The binder covers a surface of the target made of an exposed helix, the strand that follows it and part of a neighbouring helix. The target is an NADPH-dependent FMN reductase-like domain-containing protein from Bacillota, and the binder is a nanobody.

Target sequence: MRNILLLNASPRPKGTSARLAGMAQEYLALRGHHAQVWHLYAHLSRPDKLLEAVRQADALIICGPCYINTYPADTVAFLEMLAERPELLHGQELYGIIQGGMPYPHTHDCGLRLLELFGASCRVAYKGGFVMGMGAILDGKPVSTLPNGKKVLRQLERFFGHVDKGEAAPASVYEAAQFRLPGVVWRLMAWRMNRSIDKELRGRGIDPRQPSPYLRPPLQLPPDRRDA

Starting nanobody: QVQLQESGGGSVQAGGSLTLSCAASGYAIKDLGIGWFRQAPGKENEGVAAILKLGGLTTYADSVKGRFTISRDNAKDTVYLRMNSLKPEDTAIYYCASLRRSPYGYDGYLYWGQGTQVTVSS

This is the structural model for those sequences.
Amino acid sequence: MRNILLLNASPRPKGTSARLAGMAQEYLALRGHHAQVWHLYAHLSRPDKLLEAVRQADALIICGPCYINTYPADTVAFLEMLAERPELLHGQELYGIIQGGMPYPHTHDCGLRLLELFGASCRVAYKGGFVMGMGAILDGKPVSTLPNGKKVLRQLERFFGHVDKGEAAPASVYEAAQFRLPGVVWRLMAWRMNRSIDKELRGRGIDPRQPSPYLRPPLQLPPDRRDA
Amino acid sequence: QVQLQESGGGSVQAGGSLTLSCAASGYAIKDLGIGWFRQAPGKENEGVAAILKLGGLTTYADSVKGRFTISRDNAKDTVYLRMNSLKPEDTAIYYCASLRRSPYGYDGYLYWGQGTQVTVSS
């Protein structure tokens, strides 16, 4: 029996990342582990309890969305906080679950690279992860609603099985669940999505060709600042 | 509060079969992840099989894979453990368990049933 900390790294408490964390928790708890889900955004202003939970954990599972090829900026800030507190780290196993909107895992696997680099520089044992595309389509709904849902569920079971045993989880596990679209179909879907966005903006009197002052957020805010 | 009641235990010869039932009250079984655990005399509690609420996944201990099947019947509010090809080492008290709820899912603790004895003779 191990103490397993599942960190929901999404700002959404009930989204796809939360569902995946809940699935991992169910699997691991019903295998006899003590598995808890902690929500990063509930603790950003006062991280002391979460930091103590990391110290007490035997394994960490970071579950979150992929934003521009990696985990959200607040996740990176949290990992940096842990790196500055090496007394909390004692060789905990480290796994990742990362999900993104696009169907191709290679567009999202940089988040697992972040965890690997963290494990290489800190006293944690990176053991691999699970990358799932199409996460935005789920929007917190069951994984079975994906076109490849049965395959994704089978490969999630295999991933969770590696976590249960404290084993390395190879990339082949999630690569076997990869949903692939022909490039023409993917480009057509992207074109339709962009056209739908343009129609929405014009319907509200916004010219989509006009630059928004919010297209590029300022770089002045620290990564750990919270807008609650 | 969920309450769990096991039934279907008994004595059987090696190679035989039994089906255990876990009936839930307080919640519909479709809303619960259910696990079967067993404890043999002088041994630690072992997770045997589980059926998840989320995703409907099933999992088995390596020692029972291929011999045991877990299933859910939502109309009867019951989870079953069908045990085939029973061996003397399967002799134990079998418990069903469910995850305890919290506002953000589960808190990591289990609710336990009362247990049912399974005895497999050589």

Numbering is sequential along each chain, not by an antibody scheme. All structures and outcomes here are computed, and no affinity is measured. Each trial makes replacements in the parent sequence, the best design up to that point, and is compared with it.

At the start, the binder's CDR2 lies across target E26 and Y27 and reaches L153, E157 and F160. CDR3 runs past target Q25, A29 and Q36, while the framework meets L30 and R31.

## Trial 1: G108V and L110A

Carrying G108V and L110A, the binder is predicted to be greatly impaired in binding. In the parent sequence, these CDR3 residues only graze the target, G108 at Q25, H34 and A35, and L110 at A29 and L30. The variant has no reliable pose. Valine may crowd the loop, or alanine may remove its support.

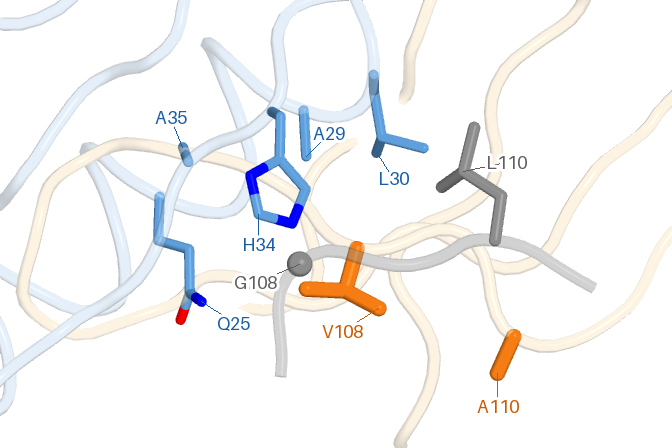
G108V and L110A laid onto the earlier pose, with old side chains gray, new ones orange and target Q25, A29, L30, H34 and A35 blue. Here and below, any dashes link polar atoms that lie close in one sampled model; the text counts only contacts that most of the models share.

## Trial 2: L52N and T58Q

The predicted outcome of L52N and T58Q, both in CDR2, is a large loss of binding. L52 rests against target E26 and Y27, whereas T58 only brushes E157. The variant cannot be placed with confidence. Putting a polar amide where leucine covers an aromatic ring is the likelier cause.

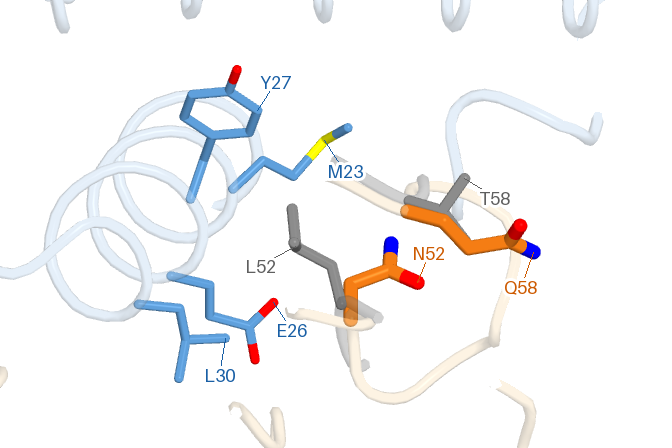
L52N and T58Q near target M23, E26, Y27 and L30.

## Trial 3: L54K, T58H and D107L

L54K, T58H and D107L likely make the binder neither tighter nor looser in the model. In CDR2, K54 gives up leucine's contacts with target G22, M23 and E26, while H58 gains a backbone hydrogen bond to E157. In CDR3, L107 loses the backbone bond to target Q36, but Y106 trades its bond to Q25 for one to V37. Gains and losses may cancel, and the parent sequence stays.

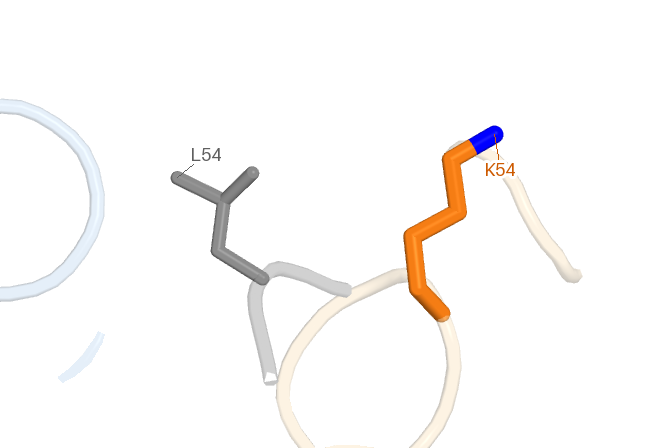
L54K, with the old binder laid onto the new pose and no target residue close enough to draw.

## Trial 4: K53A and L54T

With K53A and L54T, the binder is predicted to bind better. A53 keeps the backbone hydrogen bond to target E26, which needs no lysine side chain. T54 makes no steady contact where leucine met G22, M23 and E26. In CDR3, Y104 now settles against target K14, A18 and R19, so the benefit may be indirect. Both replacements are carried forward.

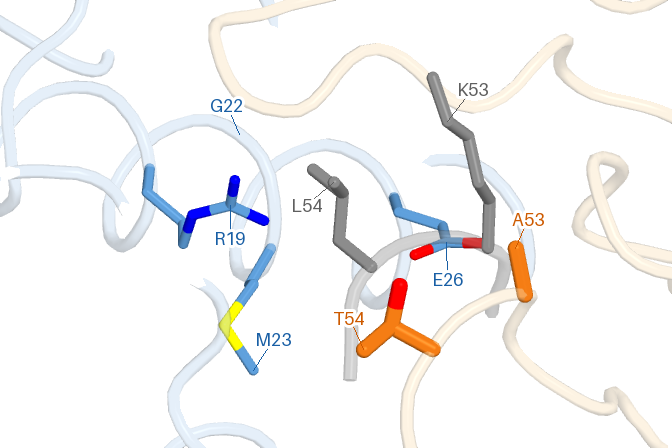
L54T and K53A near target R19, G22, M23 and E26.

## Trial 5: L32R and Y104R

The computed outcome of L32R and Y104R is no real change in binding. CDR1 position 32 skims target E26 with either side chain. R104 loses tyrosine's packing against target K14, A18 and R19 and its hydrogen bonds to the K14 and G140 backbone, while D107 regains a backbone bond to Q36. The tyrosine's contacts seem dispensable, but neither replacement is kept.

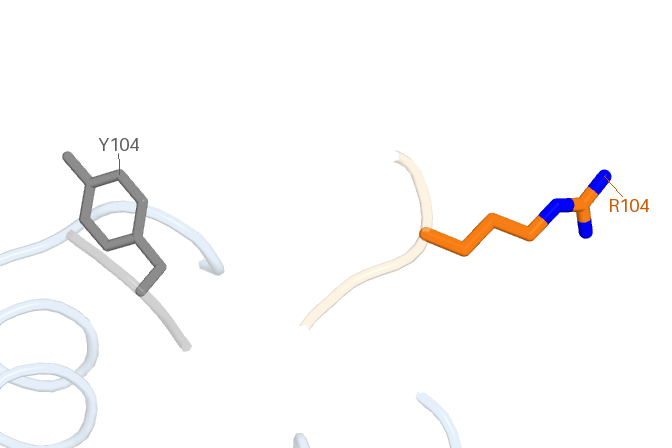
Y104R, with the old binder laid onto the new pose and no target residue near enough to show.

## Trial 6: L99S and Y106D

L99S and Y106D, both in CDR3, are predicted to make a much looser binder. S99 hydrogen-bonds to target E26 but loses leucine's contact with A29. D106 loses the backbone bond to Q25 and only grazes V37. The binder shifts, and framework F37 and G47 let go of target R31. The new polar bond apparently cannot make up for these losses.

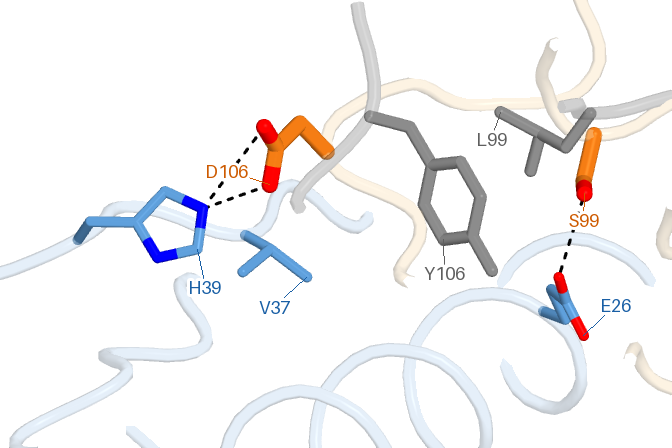
Y106D and L99S near target E26, V37 and H39, with the old binder laid onto the new pose.

## Trial 7: A50L, Y106F and G108S

Carrying A50L, Y106F and G108S, the binder is severely impaired in predicted binding. In the parent sequence, CDR2's A50 sits against target L30, Y106 makes a backbone bond to Q25, and G108 lightly touches Q25 and A35. No dependable pose emerges. Leucine may overfill the space beside L30, though the lost hydroxyl at 106 or the added one at 108 could also matter.

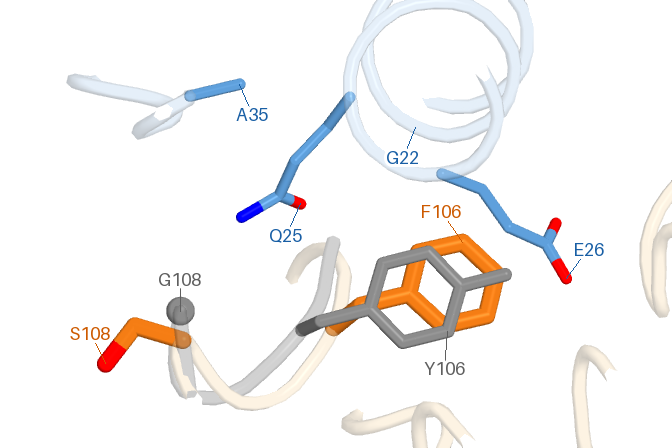
Y106F and G108S near target G22, Q25, E26 and A35.

## Trial 8: G35K and L57Y

The predicted result of G35K and L57Y is a steep loss of binding. G35, in CDR1, is just within reach of target L30, and L57, in CDR2, leans on L153 and E157. The variant finds no convincing pose. Both replacements add bulk, and lysine may also bury a charge beside a hydrophobic residue.

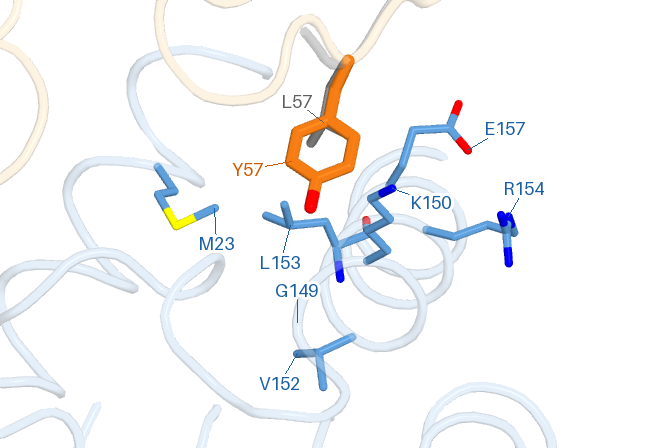
L57Y laid onto the earlier pose, near target M23, K150, L153, R154 and E157.

## Trial 9: G33D, T59V and Y104F

G33D, T59V and Y104F likely leave a far looser binder, as modelled. No reliable pose remains. Aspartate puts a negative charge in CDR1 where glycine skirts target E26 and L30. Valine removes the CDR2 hydroxyl that bonds to Y27, and phenylalanine removes the hydroxyl from a ring beside K14 and G140. Trial 5 tolerates losing that tyrosine, so suspicion falls on the other two replacements.

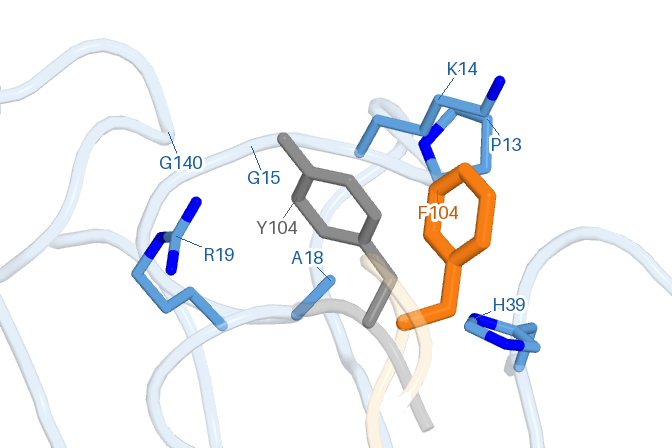
Y104F laid onto the earlier pose, near target K14, A18, R19, H39 and G140.

## Trial 10: L52S and Y106S

With L52S and Y106S, predicted binding is much weaker. S52 loses leucine's packing against target Y27 and scarcely reaches E26. S106 keeps the backbone bond to Q25 and adds a side-chain one, but binder T59 loses its bond to Y27 and the framework releases R31. Together with trial 2, this suggests that position 52 needs hydrophobic bulk.

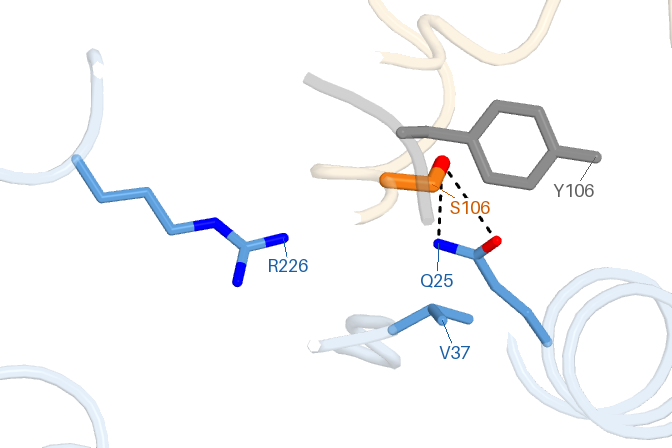
Y106S near target Q25, V37 and R226, with the old binder laid onto the new pose.

## Trial 11: G55D and Y106R

The predicted outcome of G55D and Y106R is a gain in binding. G55, in CDR2, only brushes target L153. Aspartate forms a salt bridge with R19, hydrogen-bonds to S144 and the V143 backbone, and nestles against P142, V143 and L153. R106 loses the backbone bond to target Q25 and makes only light contacts.

The pose shifts, bringing binder L52 onto target M23 and drawing Y104 off K14 and A18. A carboxylate suits a site offering an arginine and backbone amides, so D55 is the likelier contributor, though it is not tested alone. Both replacements join the parent sequence.

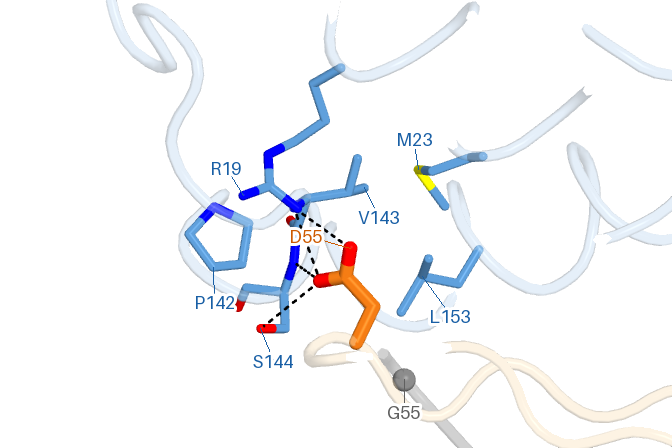
G55D near target R19, M23, P142, V143, S144 and L153.

## Trial 12: G33L and L99F

G33L and L99F are expected to make the binder far looser. In the parent sequence, G33 makes a backbone hydrogen bond to target E26, and L99 lies against Q25 and E26. The variant has no trustworthy pose. Two larger side chains facing the same stretch of helix may prevent a close approach.

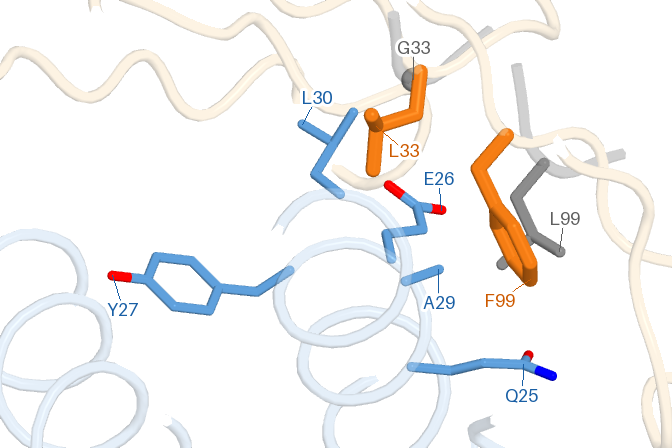
L99F and G33L near target Q25, E26, Y27, A29 and L30.

## Trial 13: G33A, L99V and G108A

Carrying G33A, L99V and G108A, the binder is improved in predicted binding. A33 exchanges glycine's backbone bond for packing against target E26 and L30. V99 meets A29 and L30 instead of Q25 and E26, and A108 firms up the contact with Q25.

The binder shifts, so that T54 hydrogen-bonds to target E26, while G47 loses R31 and A50 loses L30. Compact nonpolar side chains seem to fit where the larger or more polar ones tried earlier may not. All three replacements are kept, and their individual effects are unknown.

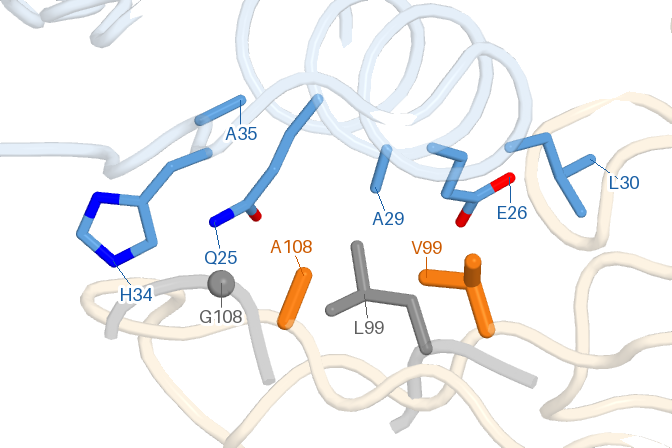
L99V and G108A near target Q25, E26, A29, L30, H34 and A35.

## Trial 14: A53T and L57I

The computed outcome of A53T and L57I is a loss of binding. T53 adds a side-chain hydrogen bond to target E26, but binder T54 loses its own bonds there. I57 keeps leucine's contacts with target M23 and L153 but not E157, and binder T59 loses its bond to E157. Branching close to the backbone may disturb how CDR2 sits.

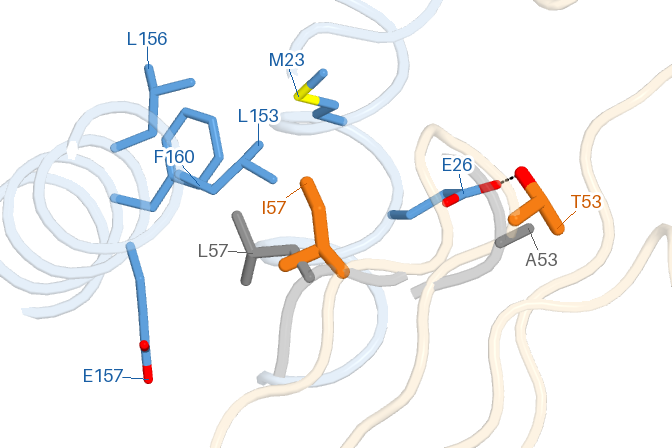
L57I and A53T near target M23, E26, L153, L156, E157 and F160.

## Trial 15: R101D and R106I

R101D and R106I, both in CDR3, likely make a much looser binder, by prediction. R101 stretches along target G22, Q25 and E26 and hydrogen-bonds to Q25, whereas aspartate hardly reaches Q25. I106 retains the backbone bonds to target Q25 and V37 and the packing against Q36 and W38, but loses the bond to H43. A short, negative side chain near E26 is the more plausible cause.

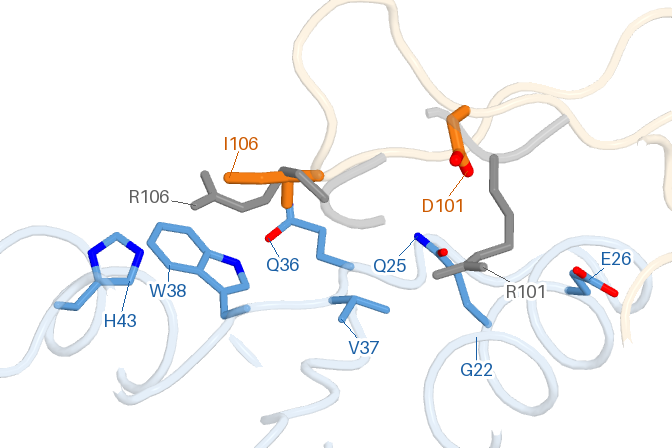
R106I and R101D near target G22, Q25, E26, Q36, V37, W38 and H43.

## Trial 16: L57N and R101H

With L57N and R101H, the binder is predicted to be greatly impaired. N57 keeps target L153 but loses M23 and E157. H101 hydrogen-bonds to Q25 and E26 but no longer lies against G22 and Q25. Binder L52 also leaves target Y27, and T59 loses its bond to E157. Polar bonds seem a poor exchange for the surface that leucine and arginine cover.

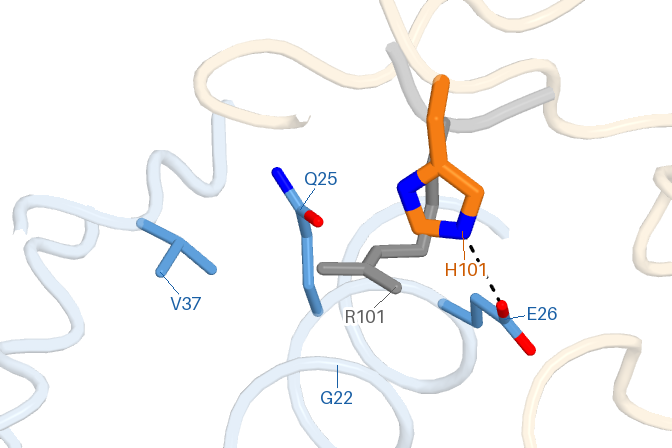
R101H near target G22, Q25, E26 and V37.

## Trial 17: T54L, Y104S and R106Y

The predicted outcome of T54L, Y104S and R106Y is essentially unchanged binding. L54 trades threonine's R19 contact and side-chain bond to target E26 for packing against G22 and E26. S104 loses K14 and the backbone bond to H39. Y106 keeps arginine's contacts except the bond to H43, which suggests that this bond is dispensable and points again to R101D in trial 15. The parent sequence stays.

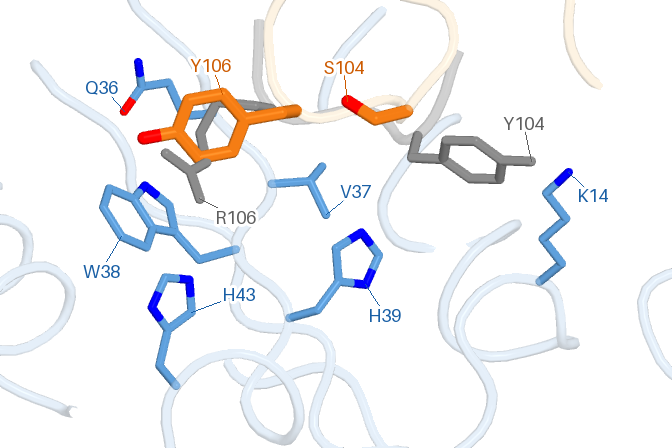
R106Y and Y104S near target K14, Q36, V37, W38, H39 and H43.

## The best design

The best design comes from trial 13 and carries G33A, K53A, L54T, G55D, L99V, Y106R and G108A. It is predicted to bind far better than the starting nanobody, and its interface is modelled with confidence.

Final sequence: QVQLQESGGGSVQAGGSLTLSCAASGYAIKDLAIGWFRQAPGKENEGVAAILATDGLTTYADSVKGRFTISRDNAKDTVYLRMNSLKPEDTAIYYCASVRRSPYGRDAYLYWGQGTQVTVSS

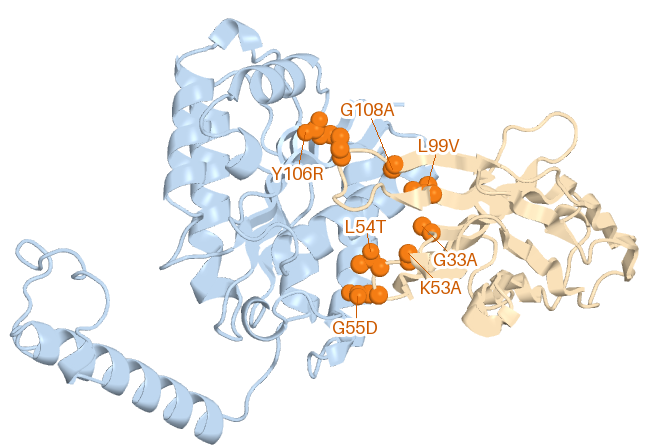
The whole final complex, with the target pale blue, the binder pale orange and side chains that differ from the start as orange spheres.

## What the target wants

Every trial combines replacements, so preferences at single positions are inferences. Along the target helix from G22 to L30, the predictions favor compact nonpolar side chains at binder positions 33, 99 and 108, and a long arginine at 101 beside Q25 and E26. In CDR2 they favor leucine at 52 and 57, covering target M23, Y27 and L153, and aspartate at 55, pairing with R19 and the V143 backbone. Alanine at 53 suffices for the backbone bond to E26, and T59 supplies a hydroxyl to E157.

Binder residues 105 and 106 pair with the target strand through the V37 backbone, with arginine or tyrosine at 106 resting against Q36 and W38. Positions 54 and 104 appear tolerant.

The predictions disfavor bulk at 33, 35, 50, 99 and 108, small polar side chains at 52, 57 and 99, and aspartate near target E26. An extra hydrogen bond seldom appears to repay lost packing on this surface.